# A minibinder against a GST C-terminal domain-containing protein

The target was a GST C-terminal domain-containing protein from Cyanophyceae.

Target sequence: MRNTHGCEPSNWQIIDSYLYAPAILTIVIQRFIVPSQGGKTDEDKVKNAVAPAKTAVEAIEALAVASPYLLGSQVTLADFFLIPIFIYLLQAPEFEEIVAQTPKLRAWWDKANQLASVKKVCA

Starting binder sequence: SLYREIRRKVGEPFLRIIEAEGDEELLEELAEVWKALQKGNPDEVFKIVKKNAPDVDDEAVKFFTRFFLPPMIDFLEVLA

Co-folded model of the target and the binder:
Amino acid sequence: MRNTHGCEPSNWQIIDSYLYAPAILTIVIQRFIVPSQGGKTDEDKVKNAVAPAKTAVEAIEALAVASPYLLGSQVTLADFFLIPIFIYLLQAPEFEEIVAQTPKLRAWWDKANQLASVKKVCA
Amino acid sequence: SLYREIRRKVGEPFLRIIEAEGDEELLEELAEVWKALQKGNPDEVFKIVKKNAPDVDDEAVKFFTRFFLPPMIDFLEVLA
């Protein structure tokens, strides 16, 4: 219960929606989950989520090594957390604008999606 | 709700991919990271990740553990 009442807010509570919220909770939900359940995509919500998603992937791009994996020559947890986001986000038409300025992440994805583990689960 | 459904749909491939790697050290690191994330302790998360990736630049590990990983706790909670 230590992350509970009376604790000072941490930096991640301020930024906890950095990429996941605009990319997954808005764009992916609105483009794929809402229609799969009979609803209609909220185009304004999707439009407004592009800029924050783009900002988030560009922050990741600035720190990415992509040689060939996200943080270096070996896979880390960072790769495995980002892979599922890319799997869903790349299916949305907004993906191309979001990653327009992130060539290292594009190169990273070219290698990461070839991992035997990814192909085995996503084939 | 829609939010619970998306958490399961995104989290399930994540866990299956890590299990398919067959790397017990990665699974142990994930368990330690998840515990530290639940406590809201970014310094502990940094120590765990840095121990398992000592050659990665400290600033990259710091960004990953403080700004990237905490929003992803939803993956881990759905799978627990």

All structures and outcomes described here were predicted by a model, and none was tested experimentally.

## Helices 4 and 2, facing target Y18, Y20 and F81

The first design changed P to L at position 71 and D to E at position 74, both in binder helix 4, and ranked worse than the starting sequence, which remained the template. Leucine rested against target Y20, which proline had only grazed, but E74 lost the aspartate's contact with that ring. Binder F68 also left target F81, so the losses may have outweighed the gain.

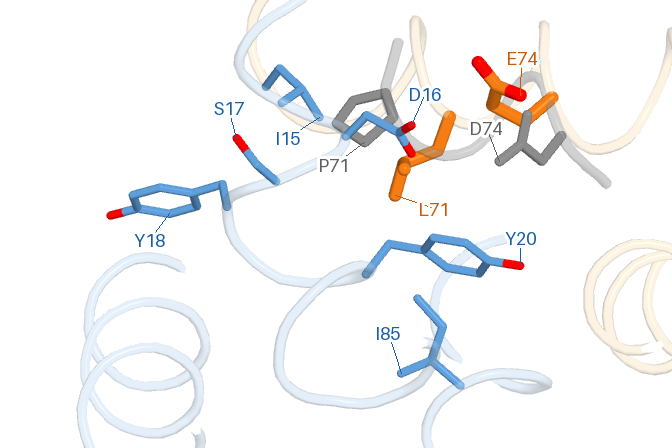
P to L at position 71 and D to E at position 74 near target Y18 and Y20, with old side chains gray, new ones orange and target residues blue. The close-ups each come from a single predicted structure, whose polar contacts are dashed; the discussion ignores those that don't recur across predictions.

In helix 2, L to M at position 30 with V to I at position 33 was predicted to be strongly deleterious. Binder L30 had met target F81, and V33 target L77, but the variant could not be placed reliably. Both replacements were hydrophobic, which suggests that shape mattered here too.

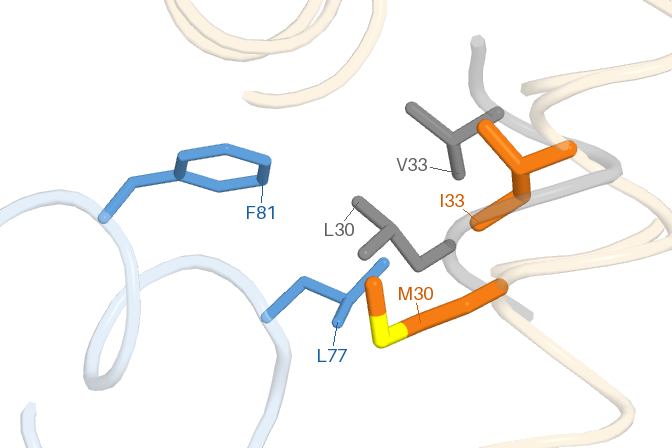
L to M at position 30 and V to I at position 33, beside target L77 and F81.

Substituting F to D at position 63 and F to Y at position 67 put the design far behind, with no dependable model of the complex. Binder F63 had covered target A59, I60 and L63, whereas F67 only skimmed target Y18. A carboxylate on that nonpolar patch was a plausible cause, though it was not tested alone.

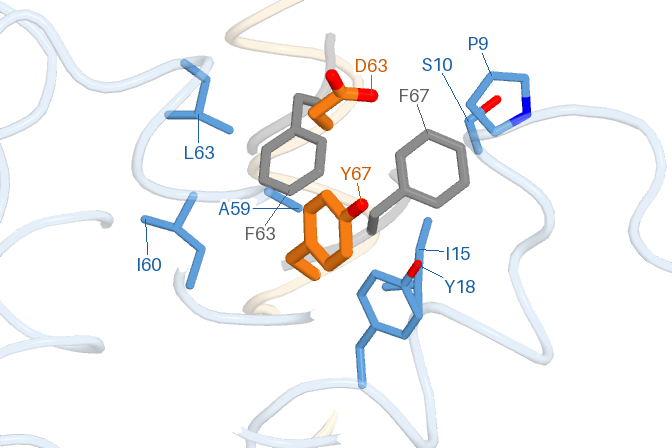
F to D at position 63 and F to Y at position 67, with target Y18, A59, I60 and L63.

A design combining L to P at position 30, F to Y at position 67 and D to N at position 74 ranked far worse. Its placement was uncertain, leaving the former contacts of binder L30 and D74 with target F81 and Y20 untraceable. Proline lacks the amide hydrogen that a helix needs and may have disrupted helix 2.

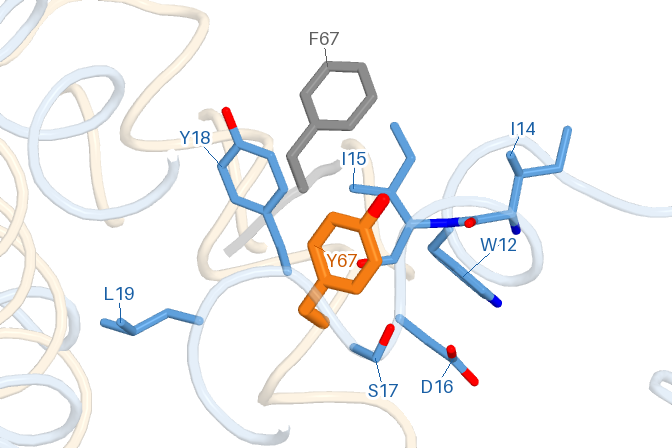
F to Y at position 67 near target I15, Y18 and L19, with the variant overlaid on the template's pose.

With I to A at position 18, E to L at position 29 and L to P at position 76, the binder was far inferior by the score. The original residues had touched target F80, L77 and F81, respectively, and no trustworthy arrangement emerged without them. Proline in helix 4 was one suspect among the three.

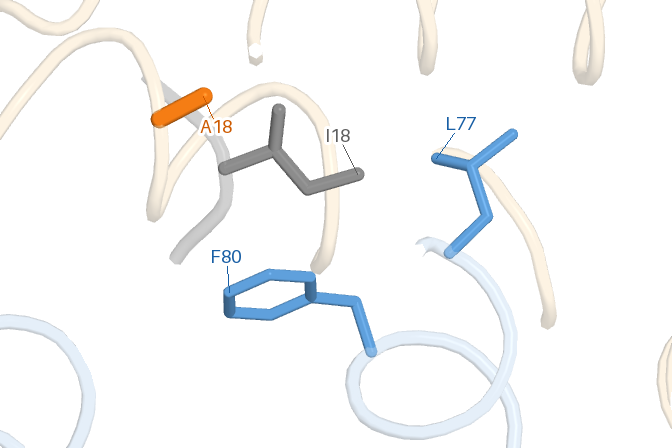
I to A at position 18 beside target L77 and F80, with the variant overlaid on the template's pose.

Changing A to S at position 20, E to V at position 29 and F to L at position 67 was predicted to be highly deleterious. Binder A20 had adjoined target S117 and E29 target L77, while F67 had made little contact. The model could not settle the variant's position, so the contacts offered no explanation.

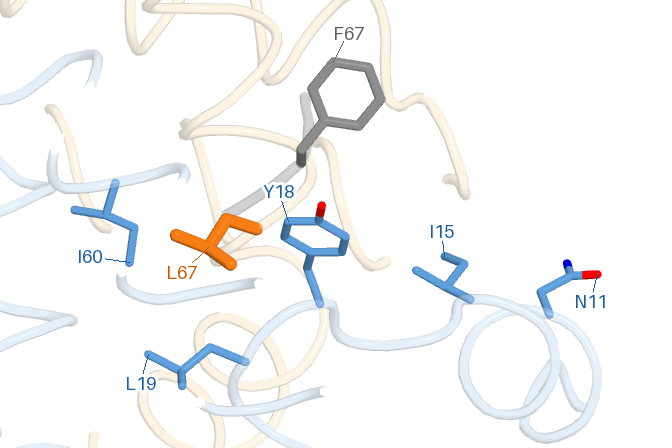
F to L at position 67, with target I15, Y18, L19 and I60.

## Helices 1 and 4, around target Y20 and P84

The pairing of R to K at position 7 with P to E at position 71 came out ahead in the prediction and became the template. K7, like the arginine, only brushed target Y20, whereas E71 lay against it. Glutamate can offer its methylene groups to a ring while keeping its charge in water, which may have suited this site. Binder P13 also gained target V121, and K62 target W12. Neither substitution was isolated.

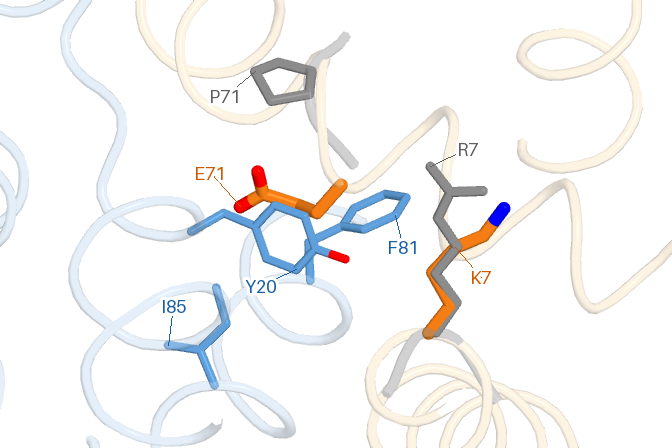
R to K at position 7 and P to E at position 71 near target Y20, F81 and I85, with the old binder overlaid on the new pose.

The next design changed P to I at position 13, I to V at position 18 and F to I at position 67. It ranked far better, and all three substitutions passed into the template. Binder P13 had reached only target V121, while isoleucine added P84 and Y88, plausibly filling a hydrophobic space and regularizing helix 1. V18 gave up target F80. Binder F67, which by then spanned target I15, Y18, L19, A56 and I60, yielded to an isoleucine that kept only Y18 and I60. Position 13 thus looked the likeliest contributor, although the credit belonged to the set.

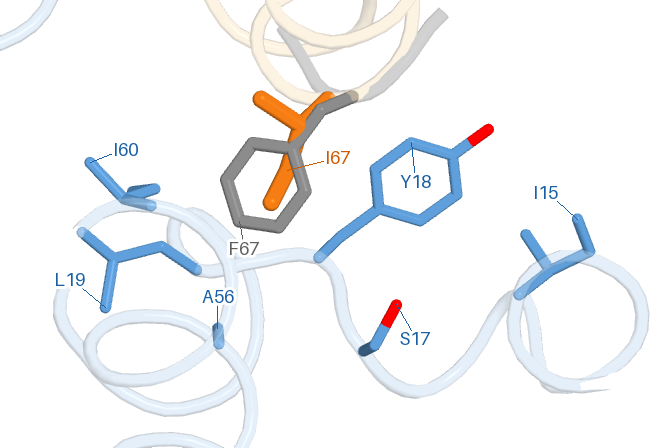
F to I at position 67, among target I15, Y18, L19, A56 and I60.

## The hydrophobic surfaces at target F80 and I60

Together, I to L at position 17, L to D at position 26 and L to F at position 30 came out far behind the new template. L17 gained target I83, P84 and S117 but lost V121. D26 surrendered the leucine's contact with target F80, and F30 kept target L77 without F81. Helix 2 thus lost contacts with both rings, a possible reason for the decline.

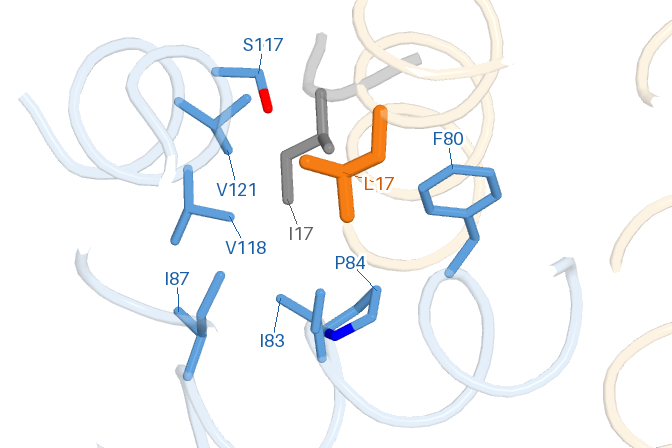
I to L at position 17, with target F80, I83, P84, S117, V118 and V121.

In helix 4, F to Y at position 63 with F to I at position 68 ranked worse. Y63 lost target W12 and I60, the smaller I68 lost target L70, A78 and L82, and the binder shifted. The two phenylalanines apparently filled this nonpolar surface better.

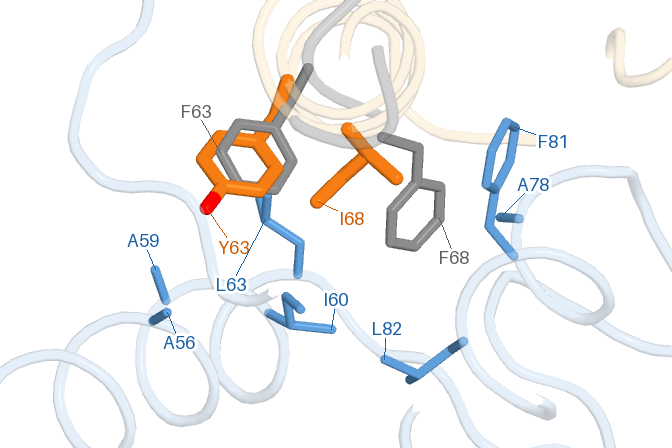
F to Y at position 63 and F to I at position 68, with target I60, L63, A78, F81 and L82.

The combination of F to V at position 14, E to Q at position 29 and F to L at position 64 was predicted to be neutral, and the template was kept. V14 retained target F80, F81 and P84, suggesting that a ring was dispensable there. Q29 loosened from target L77, and L64 kept target I60 and L71 while losing L63 and L70. Binder E5, I6 and K9 all left target I33, with no evident net cost.

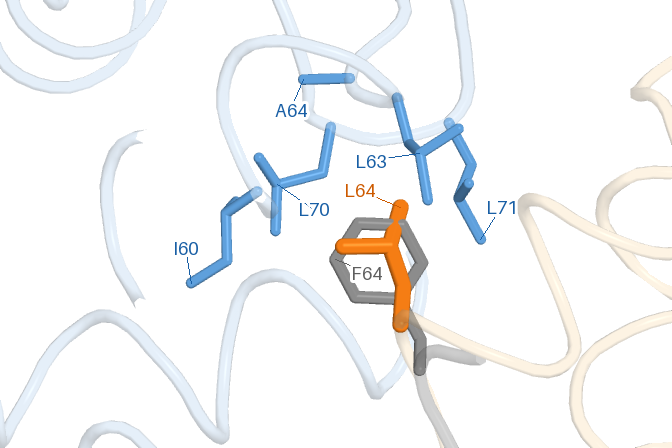
F to L at position 64, beside target I60, L63, L70 and L71.

## The two ends of helix 1, at target I33 and V121

A design with L to P at position 2 and F to V at position 14 was inferior by the score. Binder L2 had met target I29 and V34, whereas proline met I33 and Q37, and V14 this time lost target F80. Since valine had appeared in a neutral design, suspicion leaned toward proline, with its shorter hydrophobic reach.

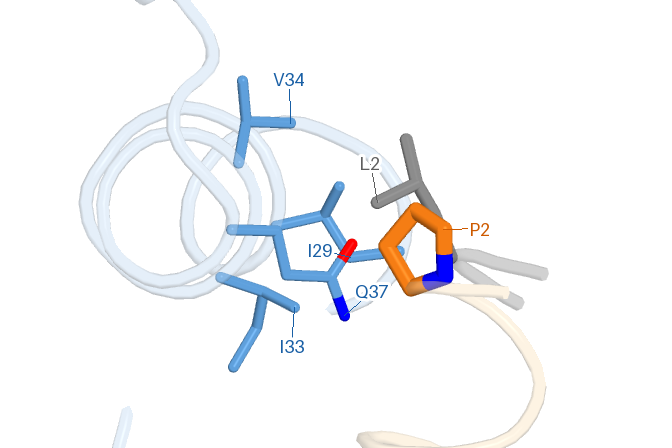
L to P at position 2, with target I29, I33, V34 and Q37.

When L to P at position 2 accompanied L to D at position 26 and F to L at position 64, the design ranked worse. P2 again lacked target V34, and L64 lost target I60 and L70. D26 stayed against target F80, but a charged group was probably a poorer partner for that ring than leucine.

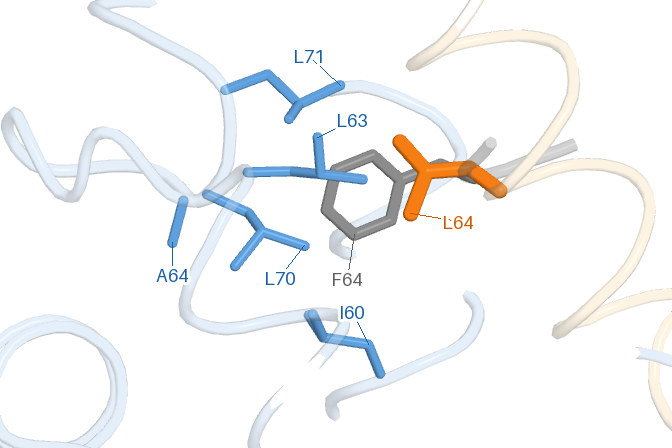
F to L at position 64, near target I60, L63, A64, L70 and L71.

Substituting I to L at position 17 and A to H at position 53, in a binder loop, was predicted to be deleterious. L17 kept target F80, V118 and V121 and added I83, P84 and S117, while histidine made firmer contact with target T76. Helix 1 lost target I33, but so had the neutral design. The contacts did not explain the result.

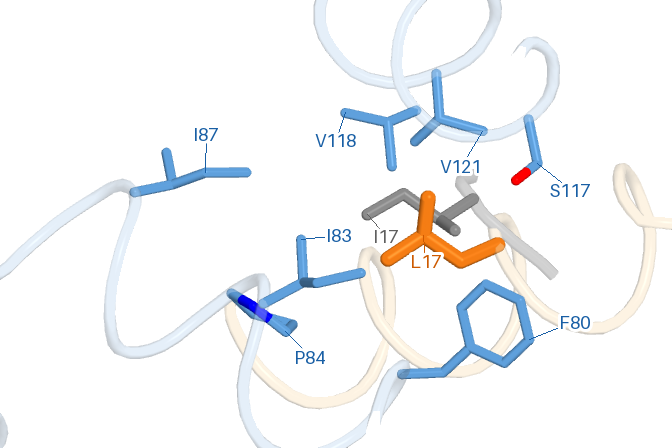
I to L at position 17, among target F80, I83, P84, V118 and V121.

The set of L to M at position 2, I to L at position 17 and E to V at position 29 came out behind. M2 traded target I29 for I33 and Q37, V29 kept target L77, and L17 again widened its contacts. Every design containing L17 had fallen behind, hinting that β-branched isoleucine fitted better, though other substitutions were always present.

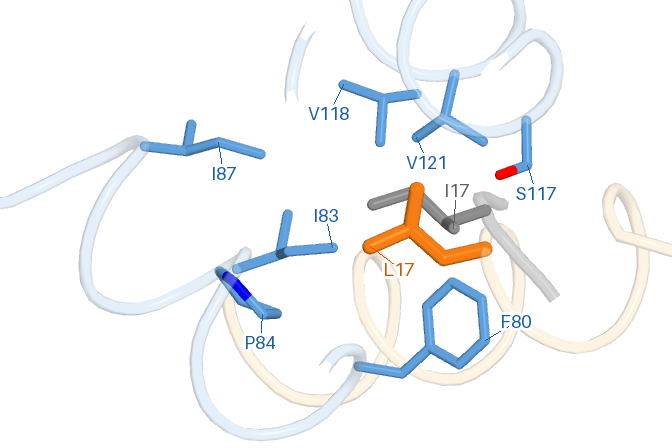
I to L at position 17, facing target F80, P84, S117 and V121.

## The surfaces near target I15, Y20 and L77

Three substitutions in helix 4, R to W at position 66, I to L at position 67 and M to F at position 72, ranked far worse. Tryptophan settled against target I15, which arginine had scarcely reached. L67 preserved the contacts with target Y18 and I60, and F72 that with F81. Added bulk may have strained the fit, but these contacts revealed no clear cause.

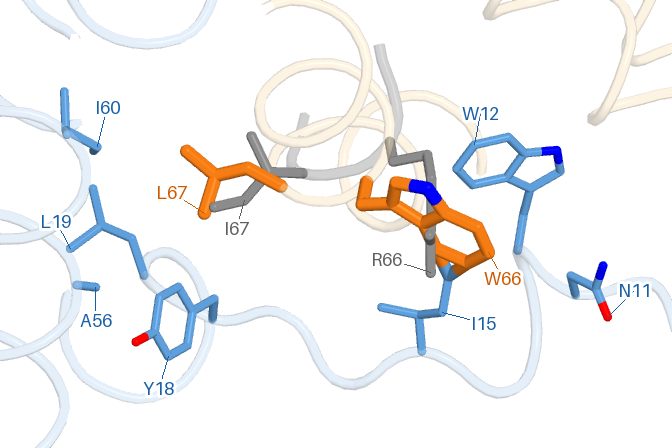
R to W at position 66 and I to L at position 67, with target I15, Y18 and I60.

With Y to R at position 3, A to I at position 20 and E to S at position 71, the design was far inferior by the score. R3 largely withdrew from target L25, and I20 added target K120. In the template, E71 stretched across target Y20, F81 and I85, whereas serine reached only Y20, probably because it was too short.

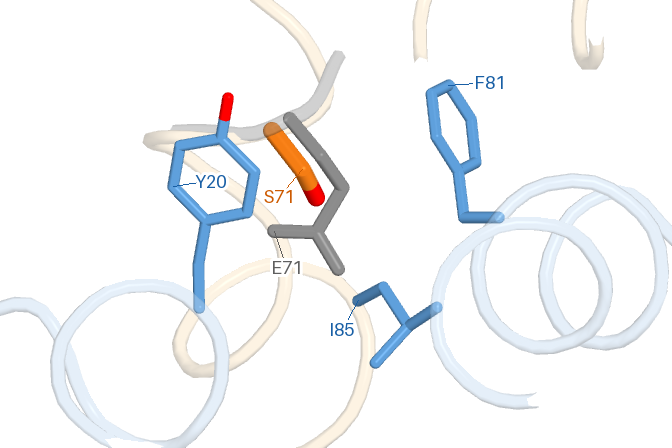
E to S at position 71, beside target Y20, F81 and I85.

Changing Y to W at position 3, R to N at position 16 and E to L at position 71 was predicted to be strongly deleterious. W3 kept target L25, the shorter N16 lost target V121, and L71 kept target Y20 and F81 but missed I85. All replacements tried at position 71 had touched Y20, so that contact alone seemed insufficient.

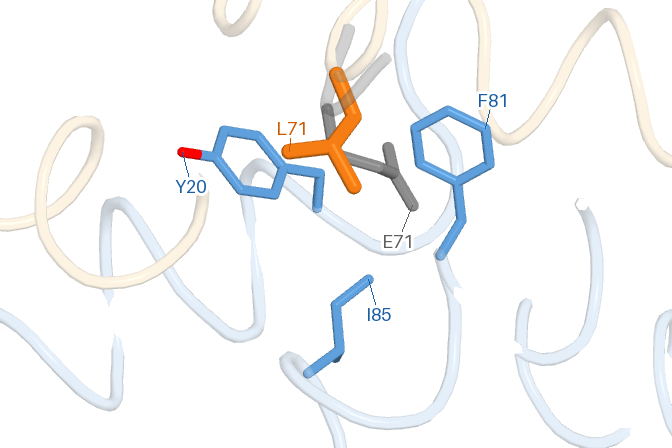
E to L at position 71, beside target Y20, F81 and I85.

A design carrying E to D at position 5, L to N at position 30 and E to L at position 59 came out far behind, without a reliable bound arrangement. Binder E5 had touched target I33, and E59 had no lasting partner. L30 had bridged target L77 and F81, a nonpolar setting that probably suited asparagine poorly.

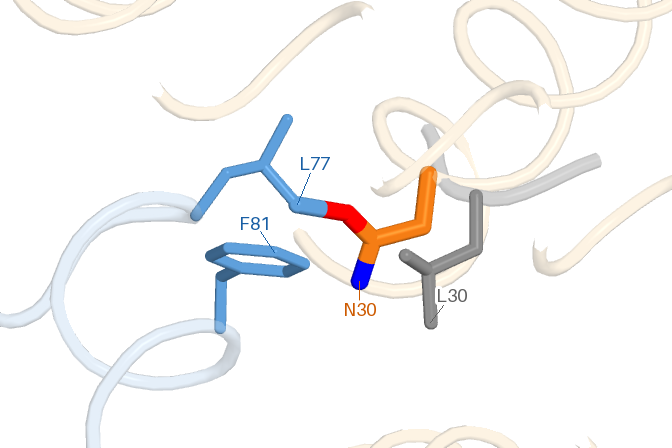
L to N at position 30, with target L77 and F81.

## The interface as a whole

The best design ranked far better than the start and had a confidently predicted interface. It carried R to K at position 7, P to I at position 13, I to V at position 18, F to I at position 67 and P to E at position 71.

Final binder sequence: SLYREIKRKVGEIFLRIVEAEGDEELLEELAEVWKALQKGNPDEVFKIVKKNAPDVDDEAVKFFTRIFLPEMIDFLEVLA

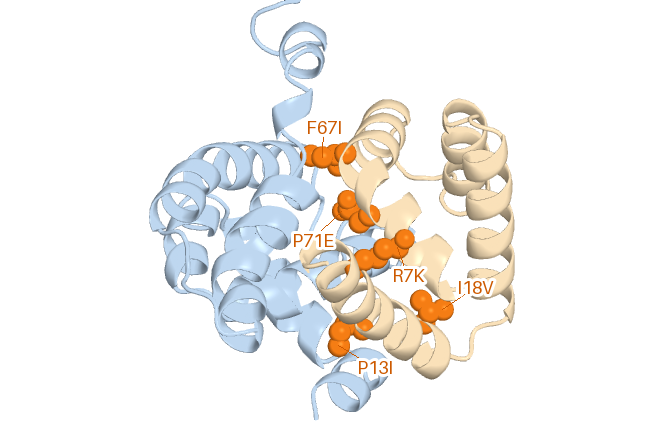
The final complex, with the target pale blue, the binder pale orange and the side chains that differ from the start as orange spheres.

The predictions favored a broad hydrophobic face centered on target F80, F81 and P84. Helix 1 supplied β-branched side chains at positions 10, 13 and 17, a nonpolar residue at 14, and a hydrogen bond from E21 to target S117. Helix 2 supplied leucines at 26 and 30. In helix 4, the favored set was F63 and F68, with aliphatic I67, around target I60, and glutamate at 71 across target Y20, F81 and I85, beside a hydrogen bond from D74 to Y20.

The predictions disfavored designs with new helical prolines, aspartate at the nonpolar positions 26 or 63, leucine at 17, or any tested replacement of L30 or E71. Because substitutions always came in groups, each preference remained an inference. Side-chain shape appeared to be a better guide than added bulk or additional contacts.